Binder substitutions against an AlpA family transcriptional regulator

The target is an AlpA family transcriptional regulator from Pseudonocardiaceae, or possibly one domain of it.

Target sequence: MLYALSRLSAPRTKGPPPMRAPRERLTVAQFCEEMGISRSTFYDWKAKGRAPRCRKLPNGELRIDRADIETWYDALEVAA

Starting minibinder, the first reference: GKSVLEELREIWRRHIRRYRRLLRRMAARPGALATPEGIAREARIRRKLRRAKRMLRRVRRLIRRQRANQ

All structures and binding effects here are computed predictions that only experiments could confirm.

1. Here's the takeaway for L8Y/R51I: predicted binding deteriorates. In the reference, binder L8 in helix 1 rests on target W45, and binder R51 in helix 2 hydrogen-bonds to the backbone of target E34. Tyrosine may be too bulky, and isoleucine cannot make that bond, but the variant has no reliable pose and neither substitution is isolated. Both are dropped.

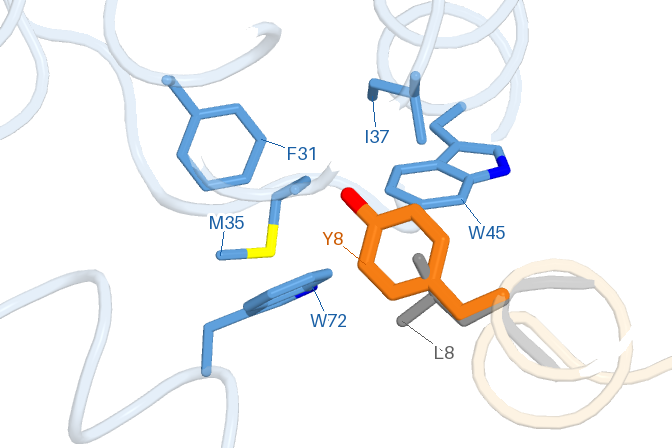
L8Y overlaid on the reference pose, with the old side chain gray, the new one orange, and target F31, M35, I37, W45 and W72 blue. Each close-up shows one of several predicted models, with close polar atoms joined by dashes; the text counts only contacts that most of the models share.

2. Consider Q66A, which tends to improve modelled binding. Late in helix 2, glutamine's hydrogen bonds to the backbone of target L76 and A79 give way to glancing contact with target L76, E77 and V78. Binder S3 gains packing on target V78 and A79, so the smaller residue may let the target's tail settle differently. This becomes the reference.

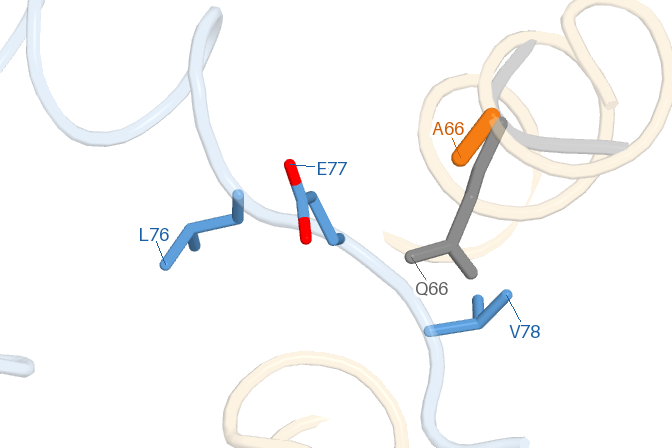
Q66A beside target L76, E77 and V78.

3. Entry S3E/R65T — predicted effect: strongly unfavorable for binding. Binder S3, in the opening loop, bonds to the backbone of target E77 and lies against V78 and A79, while binder R65 only grazes target D74. A glutamate near acidic E77 may be repelled, but with paired substitutions and no dependable pose, the cause is uncertain. The reference stays.

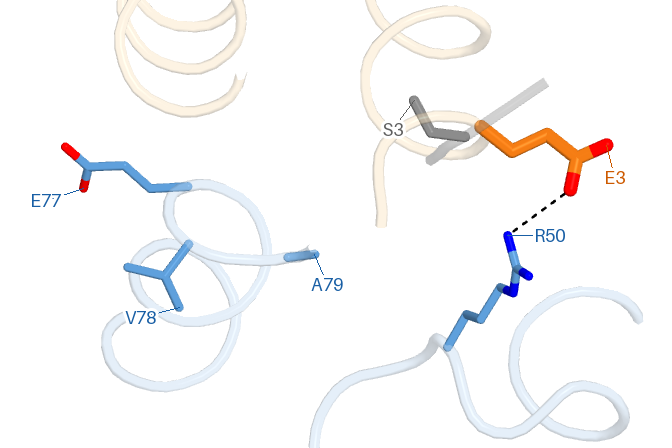
S3E with target R50, E77, V78 and A79.

4. A change is made to the binder: L62Q. The computed outcome for binding is a large improvement. This helix 2 position packs against target Y73 both before and after. Binder E7 gains a salt bridge to target R50 and binder L8 reaches target M35, although binder R58 loses its bridge to target E70. An amide may suit the polar backbone around Y73 better than leucine does. L62Q is carried forward.

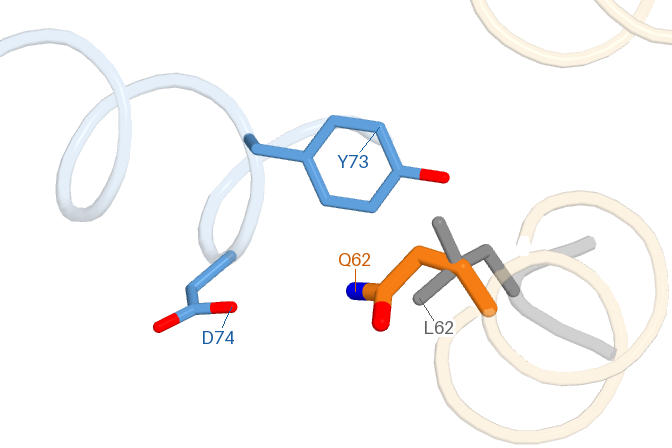
L62Q beside target Y73 and D74.

5. Here's the takeaway for W12G: predicted binding holds steady. Helix 1 loses the tryptophan's packing on target M35 and G36 and its bond to the M35 backbone. New contacts, including binder L5 on target E77 and binder I11 on target G36, may compensate. The reference keeps W12.

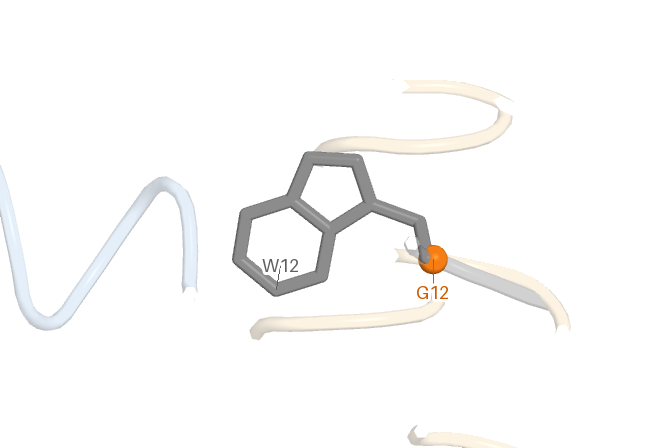
W12G, with no target residue close enough to draw.

6. Consider V4Y, which tends to leave modelled binding alone. At the start of helix 1, valine nestles among target W45, R50, W72 and L76. Tyrosine loses W72 but bonds to the R50 backbone, and the binder adopts a different pose, perhaps to accommodate the ring. V4 is retained.

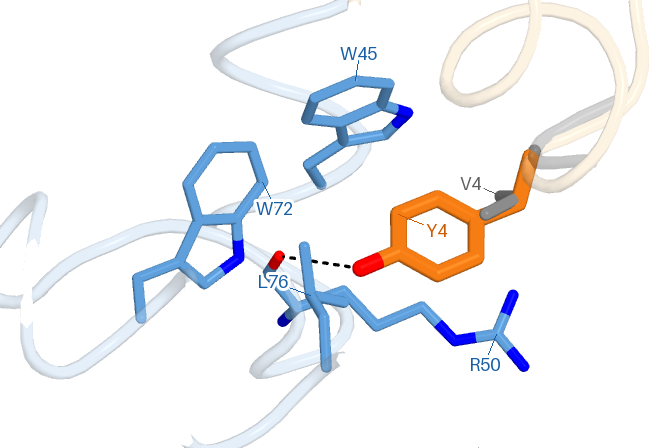
V4Y among target W45, R50, W72 and L76.

7. Entry I11L/R51W — predicted effect: strongly unfavorable for binding. Binder I11 in helix 1 skims target G36 and I37, whereas leucine leans on I37. Binder position 51 keeps its bond to the backbone of target E34. These modest differences do not explain the drop, and both substitutions are discarded.

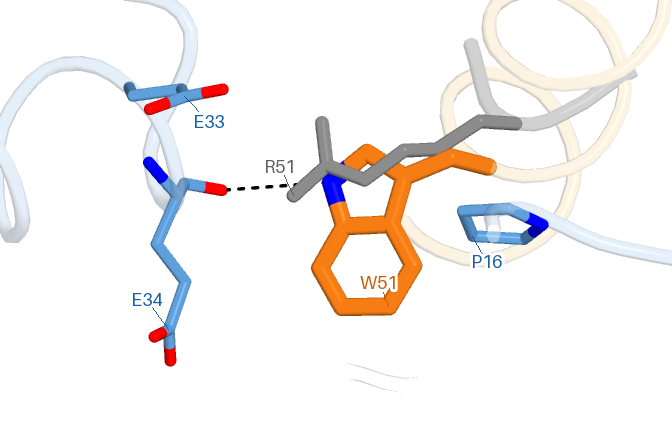
R51W near target P16, E33 and E34.

8. The binder receives E6D/I11A. The computed outcome for binding is essentially no change. In helix 1, position 6 loses faint contact with target V78 and A79, while A11 sits against target G36. The pose shifts, bringing binder L8 onto target W72 and Y73, which may offset contacts lost by binder K2 and S3. Neither substitution is kept.

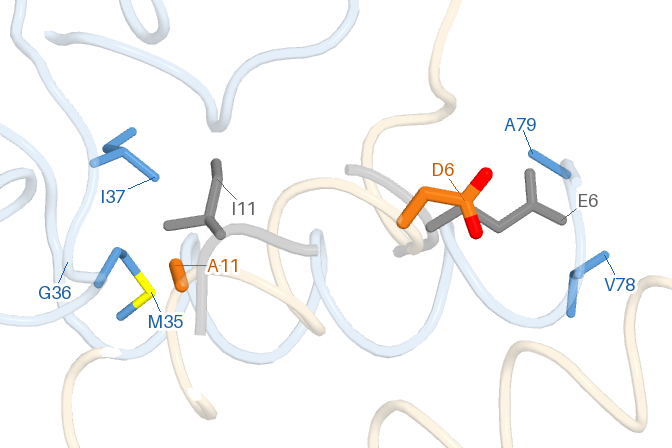
E6D/I11A with target M35, G36, I37, V78 and A79.

9. Here's the takeaway for R44Y/A66S: predicted binding improves. In helix 2, position 44 has no lasting target contact with either side chain. S66 keeps alanine's packing on target E77 and adds a hydrogen bond to the V78 backbone. A small hydroxyl plausibly suits this tail, though the step does not separate the two substitutions. Both enter the reference.

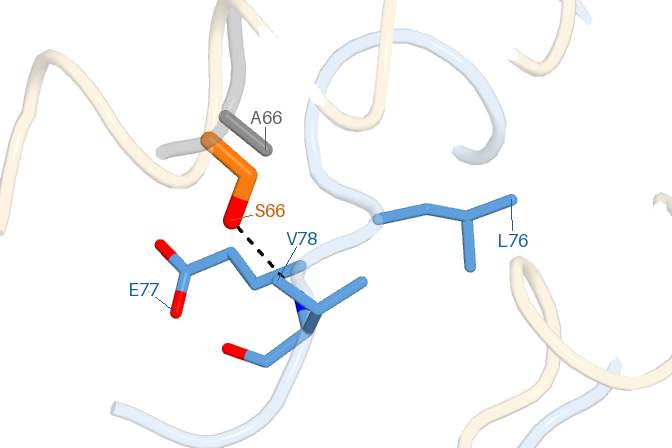
A66S beside target L76, E77 and V78.

10. Consider I11H/A52V, which worsens modelled binding sharply. Binder position 11 moves from target G36 to I37, and binder W12 and H15 lose their bonds to the backbone of target M35 and G36. Position 52 in helix 2 has no stable target contact either way. The histidine ring may disturb the fit of helix 1 against this target loop. The pair is dropped.

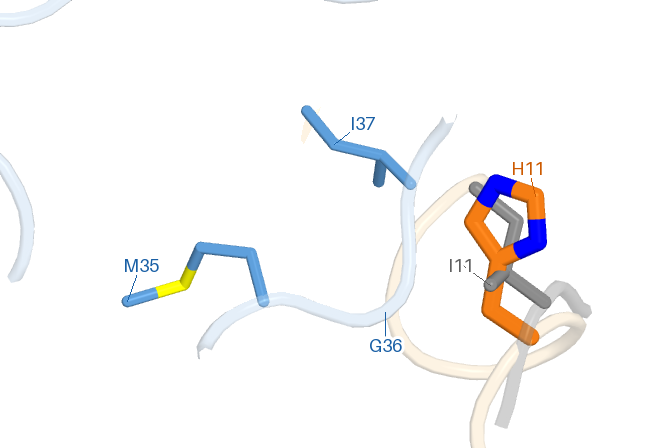
I11H with target M35, G36 and I37.

11. Entry A52V — predicted effect: unfavorable for binding. Neither residue holds a target contact, yet binder W12 loses its packing on target G36. Branched valine suits helices less well than alanine and may act indirectly. The decline is smaller than in step 10, suggesting that I11H adds its own penalty there. A52 stays.

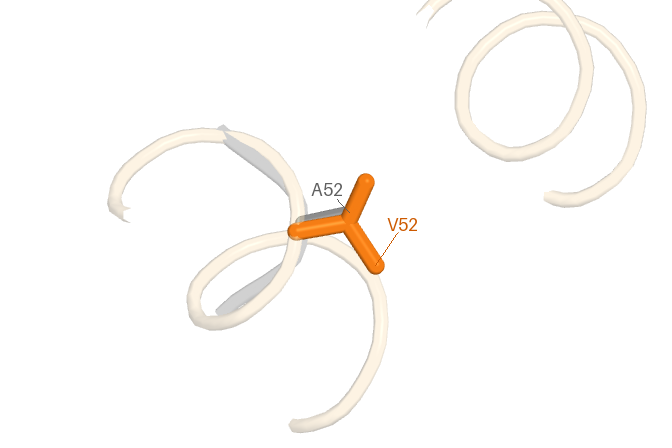
A52V, with no target residue within drawing range.

12. A change is made to the binder: L33A. The expected outcome for binding is no real change. This position lies in the loop between the binder's helices, where neither side chain engages the target. The reference stands.

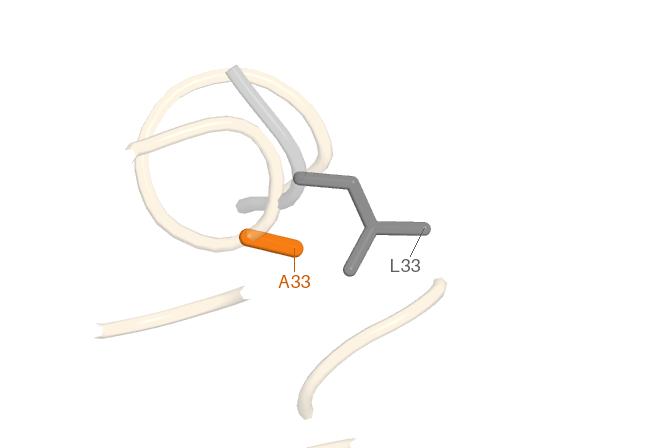
L33A, with no target residue near enough to show.

13. Here's the takeaway for R25E: predicted binding holds steady. This helix 1 site has no persistent target contact before or after, which probably explains why charge reversal is tolerated. It is not carried forward.

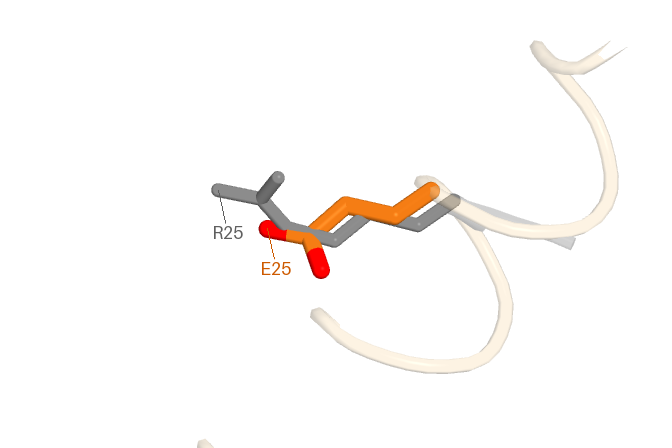
R25E, with no target residue close enough to appear.

14. Consider R65H, which tends to leave computed binding alone. In helix 2, arginine forms a salt bridge with target D74 and bonds to its backbone, while histidine does neither. These contacts appear dispensable, perhaps because water competes for them. The reference keeps R65.

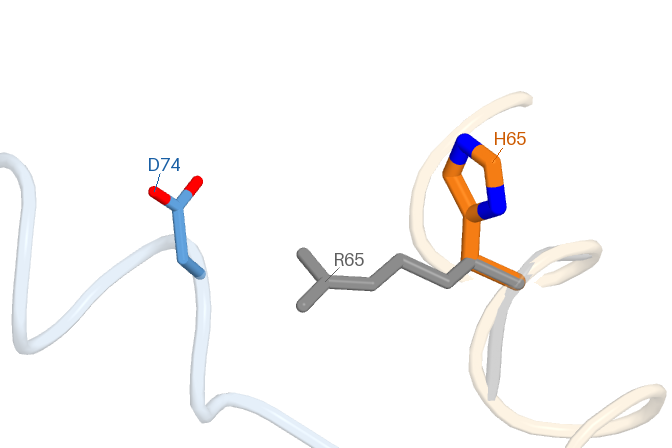
R65H beside target D74.

15. Entry A32I — predicted effect: neutral for binding. Neither alanine nor the larger isoleucine makes sustained target contact from the binder's connecting loop, consistent with step 12. A32 is retained.

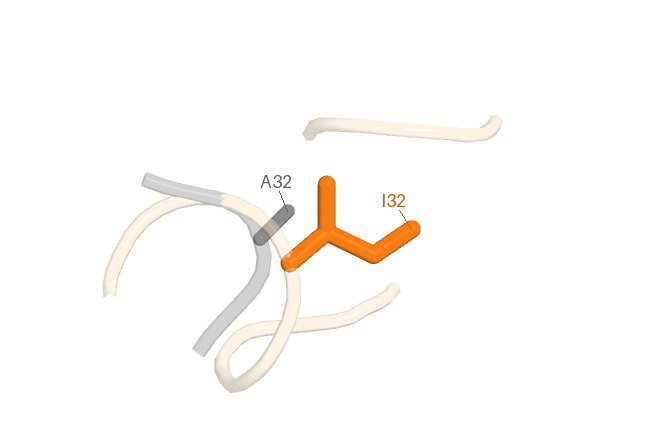
A32I, with no target residue near enough to draw.

16. The binder receives V4K. The modelled outcome for binding is a steep decline. Valine's seat among target W45, R50, W72 and L76 is largely hydrophobic, and the lysine variant finds no trustworthy pose. Burying a positive charge there, next to an arginine, is the likely cost. V4K is discarded.

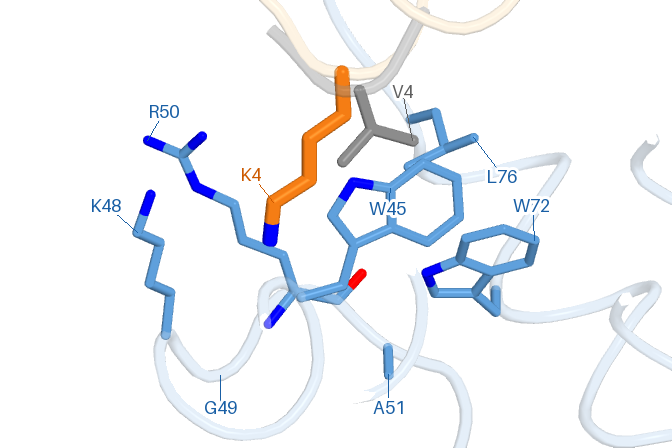
V4K overlaid on the reference pose, with target W45, K48, G49, R50, A51, W72 and L76.

The best design is the reference from step 9, which carries R44Y/L62Q/Q66S relative to the start. It is predicted to bind far better than the starting design, with a confidently modelled interface.

Final sequence: GKSVLEELREIWRRHIRRYRRLLRRMAARPGALATPEGIAREAYIRRKLRRAKRMLRRVRRQIRRSRANQ

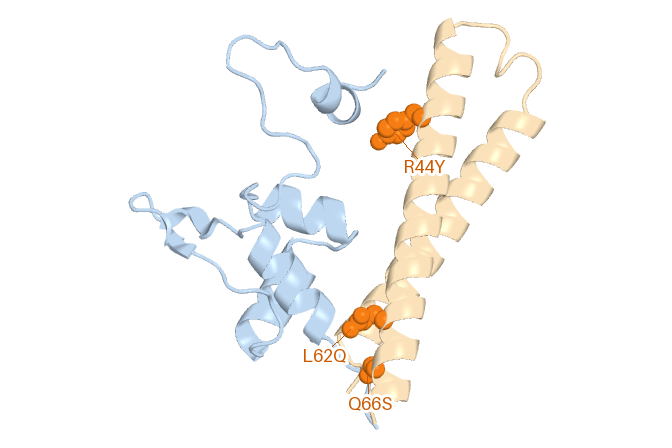
The final complex, with the target pale blue, the binder pale orange, and side chains that differ from the start as orange spheres.

On helix 1, the predictions favor an uncharged, hydrophobic residue at binder position 4, against target W45, R50, W72 and L76. Valine fits, and tyrosine is tolerated in another pose. Binder L8 extends this patch to target M35, while binder I11, W12 and H15 line the target backbone around M35 and G36, although W12 can be lost with little predicted cost.

On helix 2, they favor glutamine at position 62, which in the final model packs on target Y73 and D74 and bonds to the backbone of Y73, D74 and L76. Position 66 does best with a small residue, alanine or serine, beside the target's tail. Binder positions 25, 32, 33 and 65 tolerate the substitutions tried.

The predictions argue against lysine at binder position 4, valine at 52 and probably histidine at 11. L8Y/R51I, S3E/R65T and I11L/R51W are disfavored as pairs, with each substitution's share unresolved.